# An antibody Fv against the NrdR ATP-cone domain

The target is the ATP-cone domain of the transcriptional repressor NrdR from Oceanobacillus iheyensis. The site is mostly helical, with adjoining strands and loops. All structures and outcomes here are computed predictions, untested by experiment.

Target sequence: LIVVKKDGVRQEFSREKLMRGLIRACEKRPVALETIESIALEVEKKLRNAGNPEVSSNSIGEMVMELLSKVDEVSYVRFASVYRQFKDITV

Starting Fv: VH: EVQLVESGGGLVQPGGSLRLSCAASGFTLSYSSANWVRQAPGKGLEWVGEIESKANSYTTHYAESVKGRFTISRDDSKNSLYLQMNSLKTEDTAVYYCAREYIETSGGGEPLLYIGPWGQGTTVTVSS VL: DIVMTQTPLSLSVTPGQPASISCKSSQSLVSFIGLTGLNWVLQKPGQSPQRLIYEVSNRDSGVPDRFSGSGSGTDFTLKISRVEAEDVGVYYCMQDDDGRTFGQGTKLEIK

The two are predicted to dock like this:
């Protein structure tokens, strides 16, 4: 499974990298590591079940926002703030 | 007290093998990715490789300089990390450290990205 | 591998004066979810390495606020606003976006 980043760089999907981003978003929030692992696995499962060998980083970010919104509102806001700034940078 | 203790270093001839161990205490290693990093005498730090947690299928990654020669493994029941080093070269002479990547700051919540503790290191010397 | 280039390789600083270390990466360290995998590590004399800063600008617990990190993409800076005697050691930038690689290190000494 390959992720296509905004700058066109191709990188193998890494659940570890996704978890690091989720941990940063949930820093000092009442969110257990097991919950973060579950979100990362759910995202990977959805991506692999879609059957595409490549996925955009935007698609991953949207899935993360949806799942975090159900877990912890503050963590969601932190991630959404970073993600929206990242999403808006096209050059 | 949270500790990582490396062991198994020693003197070995080129072409030889060694197995390093890293024992964790005061925390559960099994939820964390873990890394080996080395430092040659008088030189800077060089990442050797990592092994991910069981949740990430124990996937391993290696620096190009050691790929095919070194193997990282873990035994979560013993809270331990291992580095099998084969086909050793003089360039592999270094102090070898282990380190982990994440920890919760309280049981079941409040996660924090944390690289550490680093162990004291174990010395490997590859010399004729 | 991503190459990390630090400048300068050594600094000699009068106590109370600022210090600045630059780190450049051979490619963008921005991950597929928008986080930037740039860290700063200090190795004090005779000690094991310790992380100071992760994700460009976040200080680890116990790191004084005189340390600050900044940068984006491929260009990063560690600043010490007022150098103290305990700040002596070798500072490394380290990327963790694709594998891990360290810069060459910058030795900080007191003048």
């Amino acid at each position: 499974l390959i992720v296509v980043k905004k700058d066109g760089v191709r990188q193998e999907f890494s659940r570890e990298k996704l978890m690091r981003g989720l941990i940063r978003a949930c820093e000092k929030r009442p969110v257990a590591l097991e919950t973060i692992e579950s979100i990362a696995l759910e995202v990977e499962k959805k991506l692999r079940n879609a059957g595409n060998p490549e996925v955009s980083s935007n698609s991953i970010g949207e899935m993360v926002m949806e799942l975090l919104s159900k877990v912890d509102e503050v963590s969601y806001v932190r991630f959404a703030s970073v993600y929206r700034q990242f999403k808006d940078i096209t050059v | 007290e949270v500790q990582l203790v490396e062991s198994g270093g020693g003197l070995v001839q080129p072409g030889g093998s060694l197995r390093l161990s890293c024992a964790a205490s005061g925390f559960t290693l099994s939820y964390s990715s873990a890394n080996w990093v080395r430092q040659a005498p008088g030189k800077g730090l060089e990442w050797v490789g990592e092994i991910e947690s069981k949740a990430n299928s124990y996937t391993t990654h290696y620096a190009e300089s050691v790929k095919g020669r070194f193997t990282i493994s873990r035994d979560d029941s013993k809270n331990s990390l291992y580095l099998q080093m084969n086909s050793l070269k003089t360039e592999d002479t270094a102090v070898y450290y282990c380190a982990r990547e994440y920890i919760e700051t309280s049981g079941g919540g409040e996660p924090l990205l944390y690289i550490g503790p680093w162990g004291q290191g174990t010395t490997v010397t590859v010399s004729s | 591998d991503i190459v990390m280039t630090q400048t300068p390789l050594s600094l000699s600083v009068t106590p109370g004066q600022p210090a600045s270390i630059s780190c450049k990466s051979s490619q963008s360290l921005v991950s597929f979810i928008g986080l930037t995998g740039l860290n700063w590590v200090l190795q004090k004399p005779g000690q094991s390495p310790q992380r100071l800063i992760y994700e460009v600008s976040n200080r680890d617990s116990g790191v004084p606020d005189r340390f600050s990190g900044s940068g984006s993409g491929t260009d990063f800076t560690l600043k010490i606003s007022r150098v103290e005697a305990e700040d002596v050691g070798v500072y490394y930038c380290m990327q963790d976006d694709d594998g891990r690689t360290f810069g060459q290190g910058t030795k900080l000494e007191i003048k």

Binder residues are labelled heavy or light, and unlabelled residues belong to the target. Numbering is sequential along each chain and follows no antibody scheme. Each round modifies the template, the best design so far, and replacements carry forward only where stated.

## Loop contacts across the site

Round 1 puts tyrosine in place of light Phe32, which contacts Val3, Phe13, Lys17, Leu18 and Ile60, and asparagine in place of light Gly34, which grazes Val82 and Phe86. Predicted binding after these replacements is about the same. The tyrosine and asparagine hydrogen-bond to the backbones of Ser14 and Val82 respectively, perhaps only repaying the cost of shedding water.

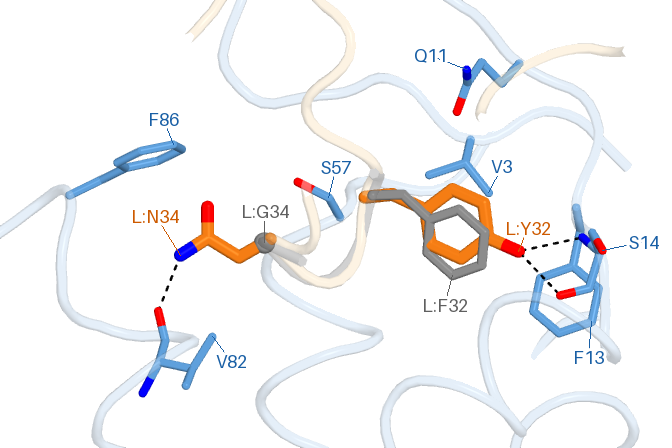
Light Tyr32 and light Asn34 with Phe13, Ser14 and Val82; old side chains are gray, new ones orange and target residues blue. Here and below, any dashes link polar atoms that lie close in one sampled model; a bond that most other predictions lack is treated as absent in the text.

Round 2 tries tyrosine in place of heavy Pro111, which rests on Cys26 and Ile36, and serine in place of light Leu35, which meets Gly21, Arg24 and Val82. Put simply, the binder is expected to stick much as before. The tyrosine adds Ile23 while the serine loses steady contact, so gain and loss may cancel.

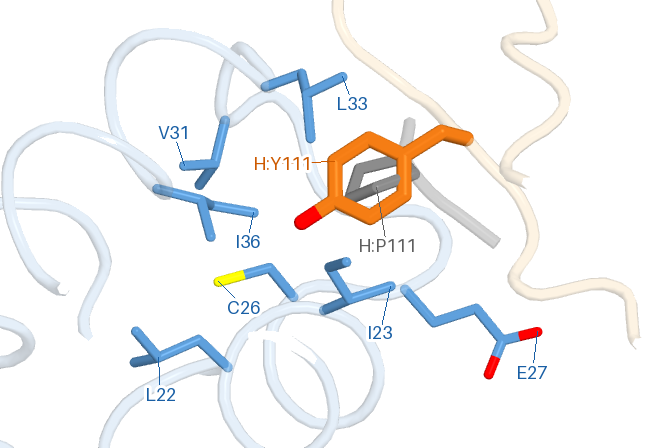
Tyrosine in place of heavy Pro111, with Ile23, Cys26 and Ile36.

Round 3 brings isoleucine in place of heavy Glu104, which touches Leu33, and aspartate in place of light Val30, which contacts Lys5 and Phe86. Against the target, this form is predicted to perform on a par with the template. The isoleucine finds no lasting partner. The aspartate keeps both contacts, plausibly helped by the Lys5 bond using the binder's backbone.

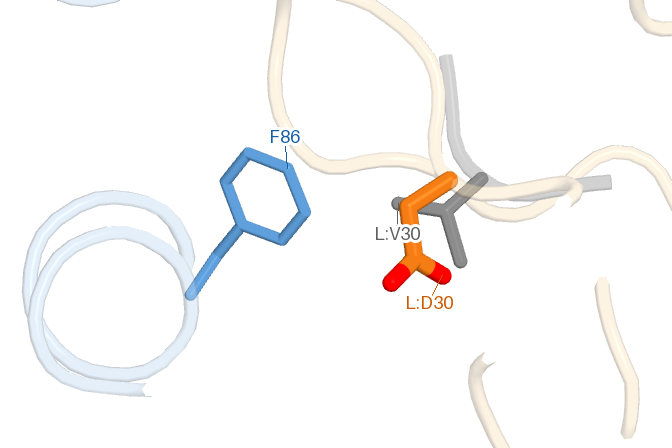
Aspartate in place of light Val30, with Phe86.

Round 4 sets phenylalanine in place of heavy Ala55, whose backbone bonds to Arg15, and isoleucine in place of heavy Thr105, which has no steady contact. The computed affinity is higher, and both enter the template. The phenylalanine keeps the bond and lies against Arg15, Met19, Glu37, Ala40 and Leu41, while the isoleucine reaches Leu33. Added nonpolar burial at either position could explain the gain.

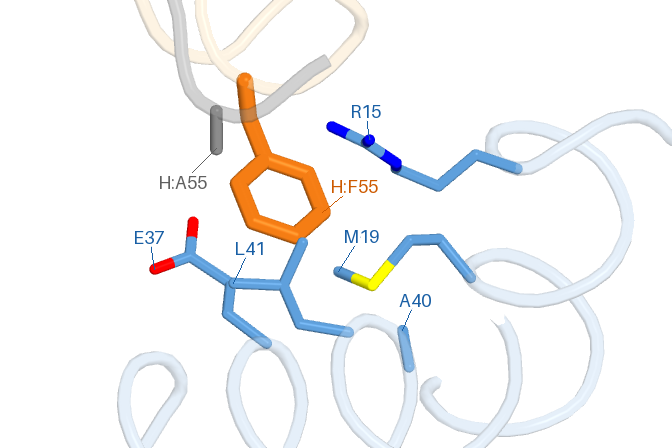
Phenylalanine in place of heavy Ala55, with Arg15, Met19 and Leu41.

## Light CDR1 and the other loops

Round 5 tests lysine in place of heavy Glu50, close to the like-charged Glu16, and valine in place of light Phe32, seated in the pocket around Phe13, Leu18 and Ile60. Carrying both, the Fv is predicted to be a far weaker binder than the template. No reliable complex emerges. Valine may underfill the pocket, although the charge reversal could also be responsible.

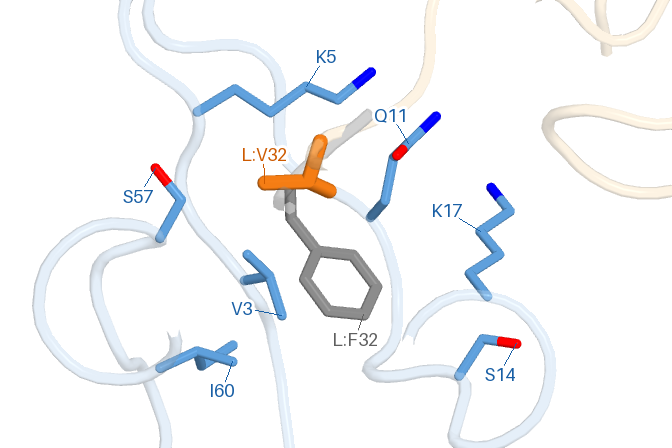
Valine in place of light Phe32, with Val3, Lys17 and Ile60.

Round 6 puts tyrosine in place of both light Ile33, which contacts Leu18, Gly21 and Phe79, and light Arg100, near the like-charged Arg20. Predicted binding is far weaker. The Fv cannot be placed with confidence, so crowding by a ring near Gly21 is only a conjecture.

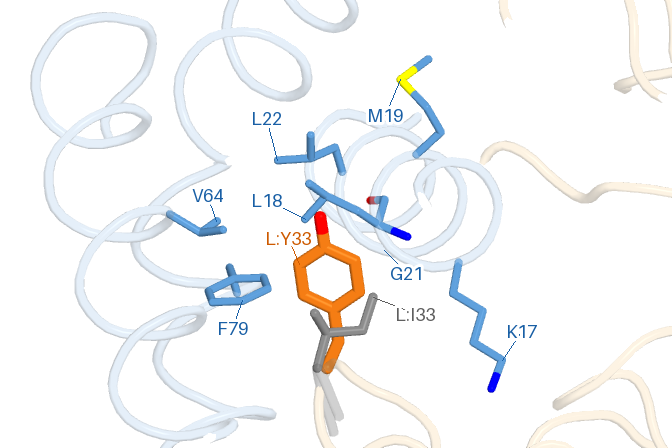
Tyrosine in place of light Ile33, overlaid on the template's pose, with Leu18, Gly21 and Phe79.

Round 7 tries aspartate in place of light Ser31, which brushes Lys5, and leucine in place of light Ile33, on Leu18, Gly21 and Phe79. In short, the modelled binder sticks about as tightly as before. Leucine retains Leu18 and Phe79, apparently an adequate aliphatic substitute, while the aspartate only skims Lys5, Lys17 and Phe86.

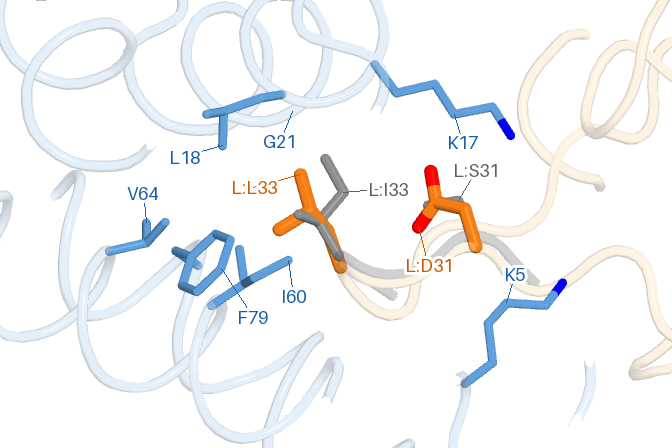
The light Asp31 and light Leu33 replacements, with Lys5, Leu18 and Phe79.

Round 8 combines aspartate in place of light Phe32, in the Phe13 pocket, with glutamine in place of light Asp96, salt-bridged to Arg20. This form is predicted to perform far worse than the template. Its position on the target is uncertain, but a charge in a largely nonpolar pocket and a lost salt bridge are both plausible costs.

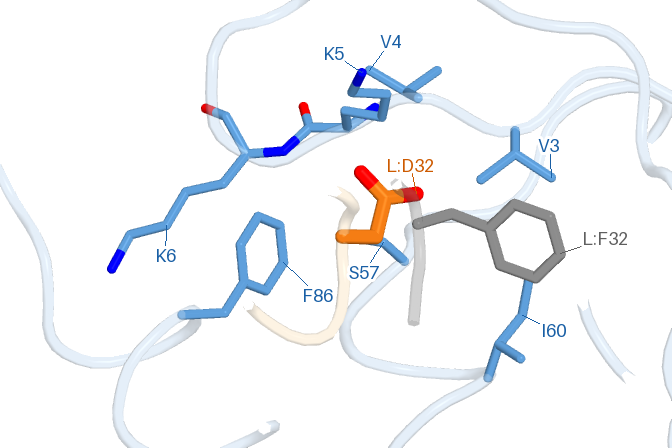
Aspartate in place of light Phe32, overlaid on the template's pose, with Val3, Lys5 and Ile60.

Round 9 brings histidine in place of heavy Gly109, bonded backbone to backbone with Leu33, and glutamine in place of light Phe32, in the Phe13 pocket. Afterwards, the computed affinity is lower. The histidine rests on Pro30 and Ala32 instead. The glutamine bonds to the Glu12 and Ser14 backbones but gives up Leu18 and Ile60, a loss of burial that polar bonds may not offset.

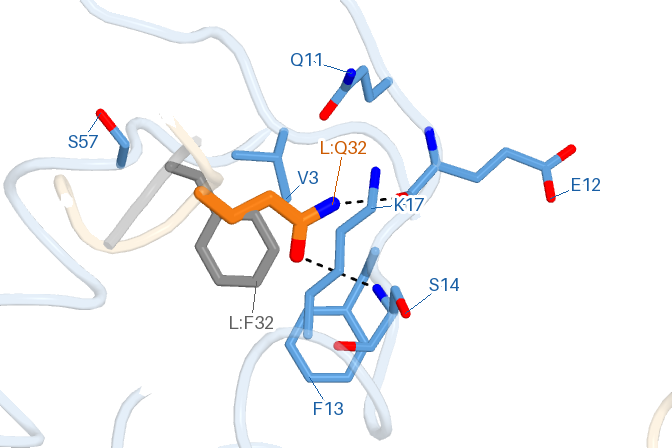
Glutamine in place of light Phe32, with Glu12, Phe13 and Ser14.

Round 10 sets glutamine in place of light Ile33, on Leu18, Gly21 and Phe79, and arginine in place of light Tyr54, a framework residue against Arg24. With these, the Fv is expected to be a much weaker binder. No dependable arrangement is found. Polarity beside Leu18 or repulsion from Arg24 could contribute.

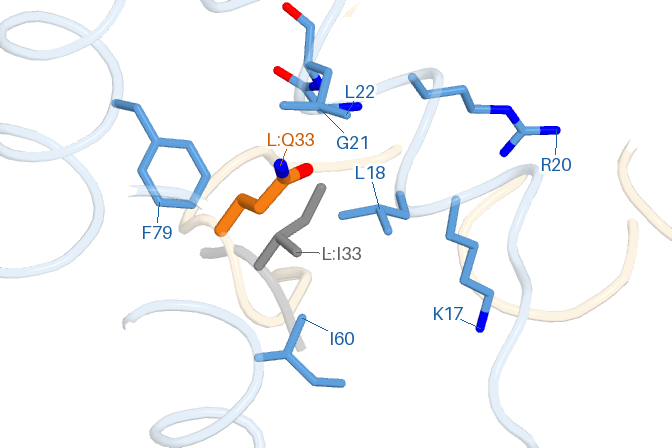
Glutamine in place of light Ile33, with Leu18, Gly21 and Phe79.

## Along the helix bearing Glu16 and Gly21

Round 11 tests aspartate in place of heavy Asn56, against Arg15 and Glu16, and glutamate in place of light Asp97, which bonds to Lys5, Gln11 and Lys17. Modelled binding after the pair is far weaker. The glutamate preserves those bonds. The aspartate gains hydrogen bonds but brings negative charge close to Glu16, and heavy Phe55 loses its Arg15 bond and Leu41 contact. The heavy-chain replacement therefore seems the likelier cause.

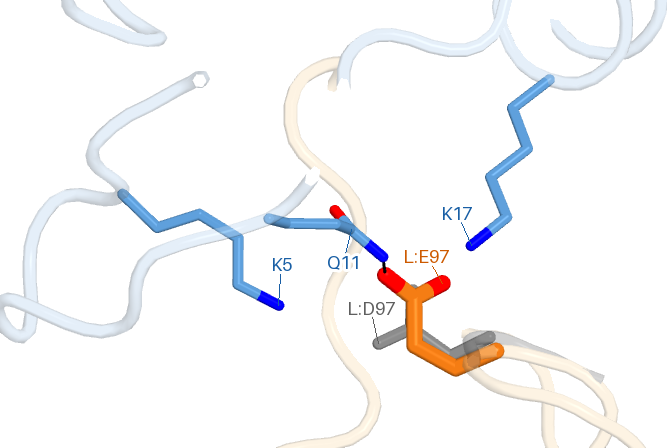
Glutamate in place of light Asp97, with Lys5, Gln11 and Lys17.

Round 12 puts leucine in place of heavy Tyr31, which touches Leu33, and tyrosine in place of light Ile33, on Leu18, Gly21 and Phe79. Put simply, the binder is predicted to stick far less tightly. The pose shifts: the leucine has no stable contact, the new tyrosine meets Lys17 and Leu18, and heavy Phe55 loses packing against Arg15 and Leu41. As in round 6, the ring may be too bulky, though neither round isolates it.

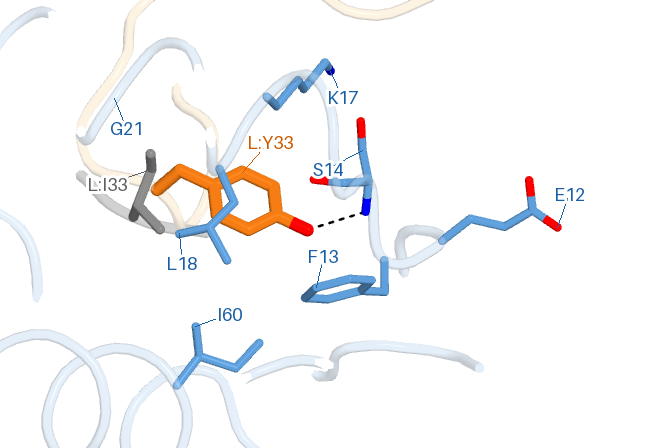
Tyrosine in place of light Ile33, with Lys17, Leu18 and Gly21.

Round 13 tries histidine in place of heavy Glu110, which rests on Pro30, and valine in place of light Ile33, on Leu18, Gly21 and Phe79. This form is predicted to perform better than the template, and succeeds it. Valine keeps the same partners, while histidine contacts Arg29 and Pro30 and bonds to the Arg29 backbone. Either the added loop contact or an easier fit for valine may help.

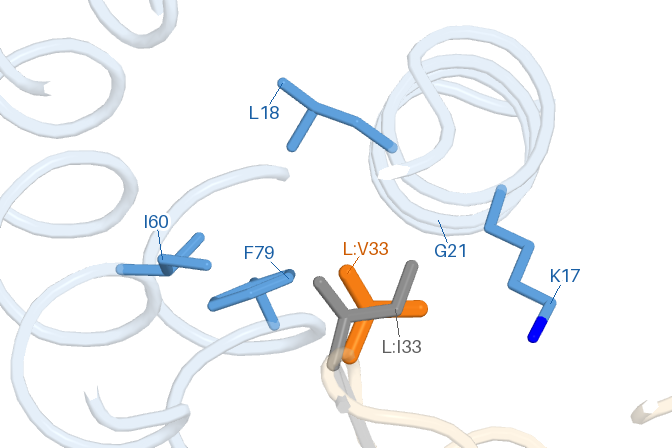
Valine in place of light Ile33, with Leu18, Gly21 and Phe79.

## The Leu33 surface and the charged patches

Round 14 brings alanine in place of heavy Pro111, against Leu33 and Ile36, and serine in place of heavy Leu112, which grazes Glu27. The computed affinity is about the same. Both new residues make only glancing contacts, and heavy His110 picks up Lys28, suggesting that the original side chains are dispensable.

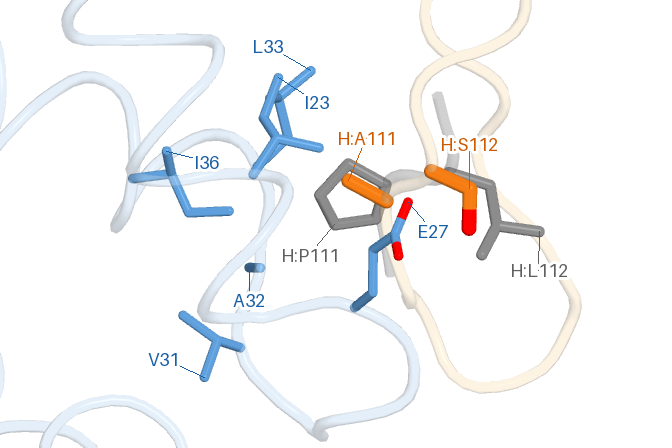
The heavy Ala111 and heavy Ser112 replacements, with Ile23, Glu27 and Leu33.

Round 15 sets aspartate in place of heavy Glu52, against Glu16, and histidine in place of light Phe32, in the Phe13 pocket. Carrying these, the Fv is predicted to be a far weaker binder. Histidine keeps the pocket contacts and bonds to the Ser14 backbone. The aspartate still touches Glu16, whose hydrogen bond passes from heavy Ser33 to heavy Ser53. These contacts do not explain so large a loss.

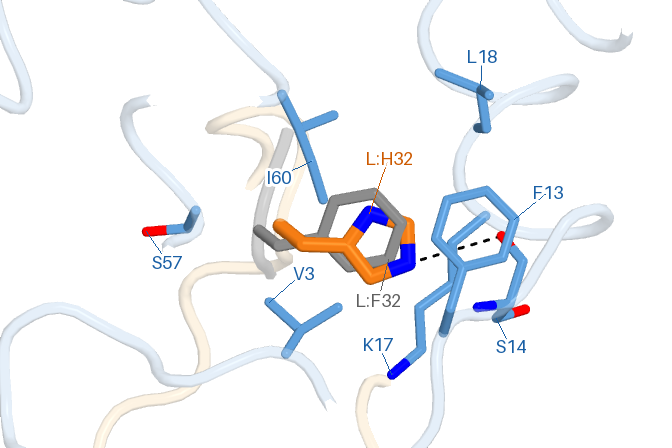
Histidine in place of light Phe32, with Phe13, Ser14 and Leu18.

Round 16 restores two starting residues: alanine in place of heavy Phe55, on the patch around Met19 and Leu41, and glutamate in place of heavy His110, on Arg29 and Pro30. Predicted binding is weaker. Alanine keeps only the backbone bond to Arg15, and glutamate only the Pro30 contact. At least one of the removed side chains thus appears to contribute.

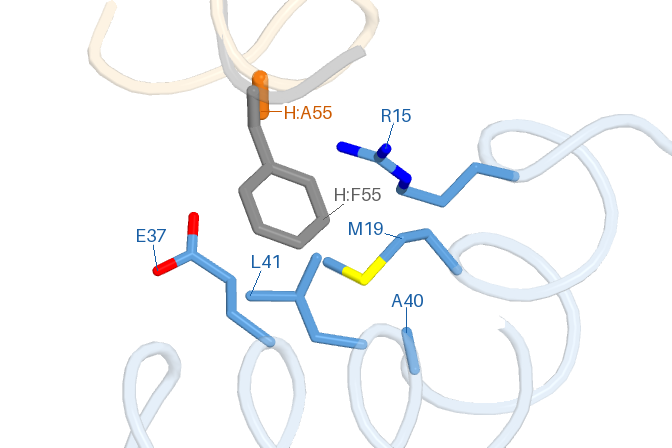
Alanine in place of heavy Phe55, with Arg15, Met19 and Leu41.

Round 17 puts glutamate in place of both light Gly37, which lacks steady contact, and light Asp97, bonded to Lys5, Gln11 and Lys17. The binder is expected to stick more tightly, and both replacements are kept. Light Glu37 forms a salt bridge with Arg20, while light Glu97 preserves the existing bonds. The new bridge is the likelier source of the gain, though it is not tested alone.

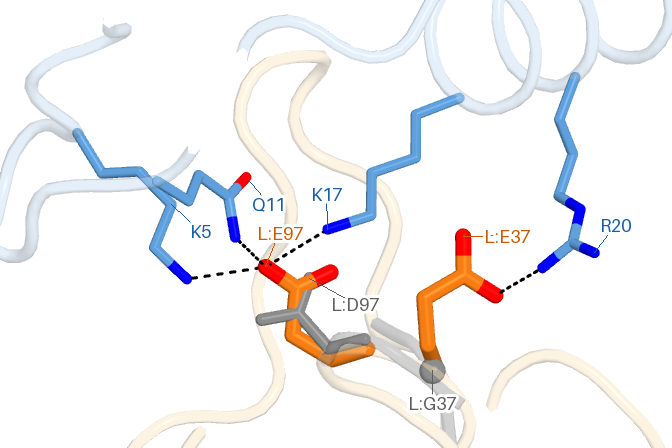
The light Glu37 and light Glu97 replacements, with Lys5, Lys17 and Arg20.

## The whole interface

The best design is that of round 17, with a confidently modelled interface and predicted binding far stronger than at the start. Its replacements are heavy Phe55, heavy Ile105, heavy His110, light Val33, light Glu37 and light Glu97.

Final Fv: VH: EVQLVESGGGLVQPGGSLRLSCAASGFTLSYSSANWVRQAPGKGLEWVGEIESKFNSYTTHYAESVKGRFTISRDDSKNSLYLQMNSLKTEDTAVYYCAREYIEISGGGHPLLYIGPWGQGTTVTVSS VL: DIVMTQTPLSLSVTPGQPASISCKSSQSLVSFVGLTELNWVLQKPGQSPQRLIYEVSNRDSGVPDRFSGSGSGTDFTLKISRVEAEDVGVYYCMQDEDGRTFGQGTKLEIK

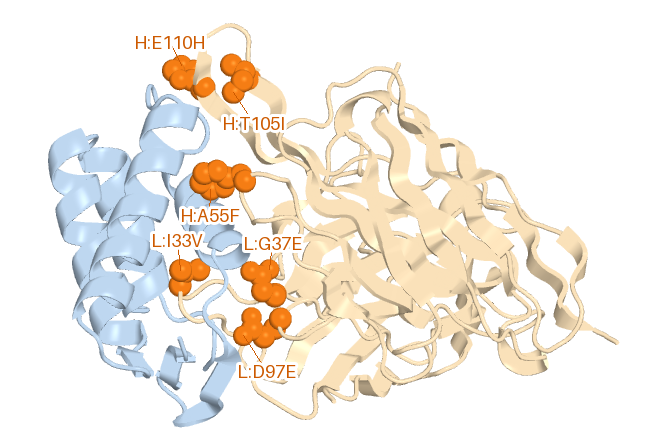
The final complex, with the target pale blue, the binder pale orange and side chains that differ from the start as orange spheres.

Because replacements come in pairs, preferences at single positions remain inferences. The predictions favor a large aromatic side chain at light 32 for the Phe13 pocket, with phenylalanine retained and tyrosine tolerated. Next to it, they favor valine, isoleucine or leucine at light 33, against Leu18 and Phe79. On the heavy chain, they favor phenylalanine at 55 over Met19 and Leu41, together with histidine at 110 beside Pro30. Acidic residues suit light 37 and 96, facing Arg20, and light 97, facing Lys5 and Lys17. Heavy 104, 111 and 112 appear permissive.

The predictions disfavor designs with valine, aspartate, glutamine or histidine at light 32, tyrosine or glutamine at light 33, or an added negative charge at heavy 56 beside Glu16.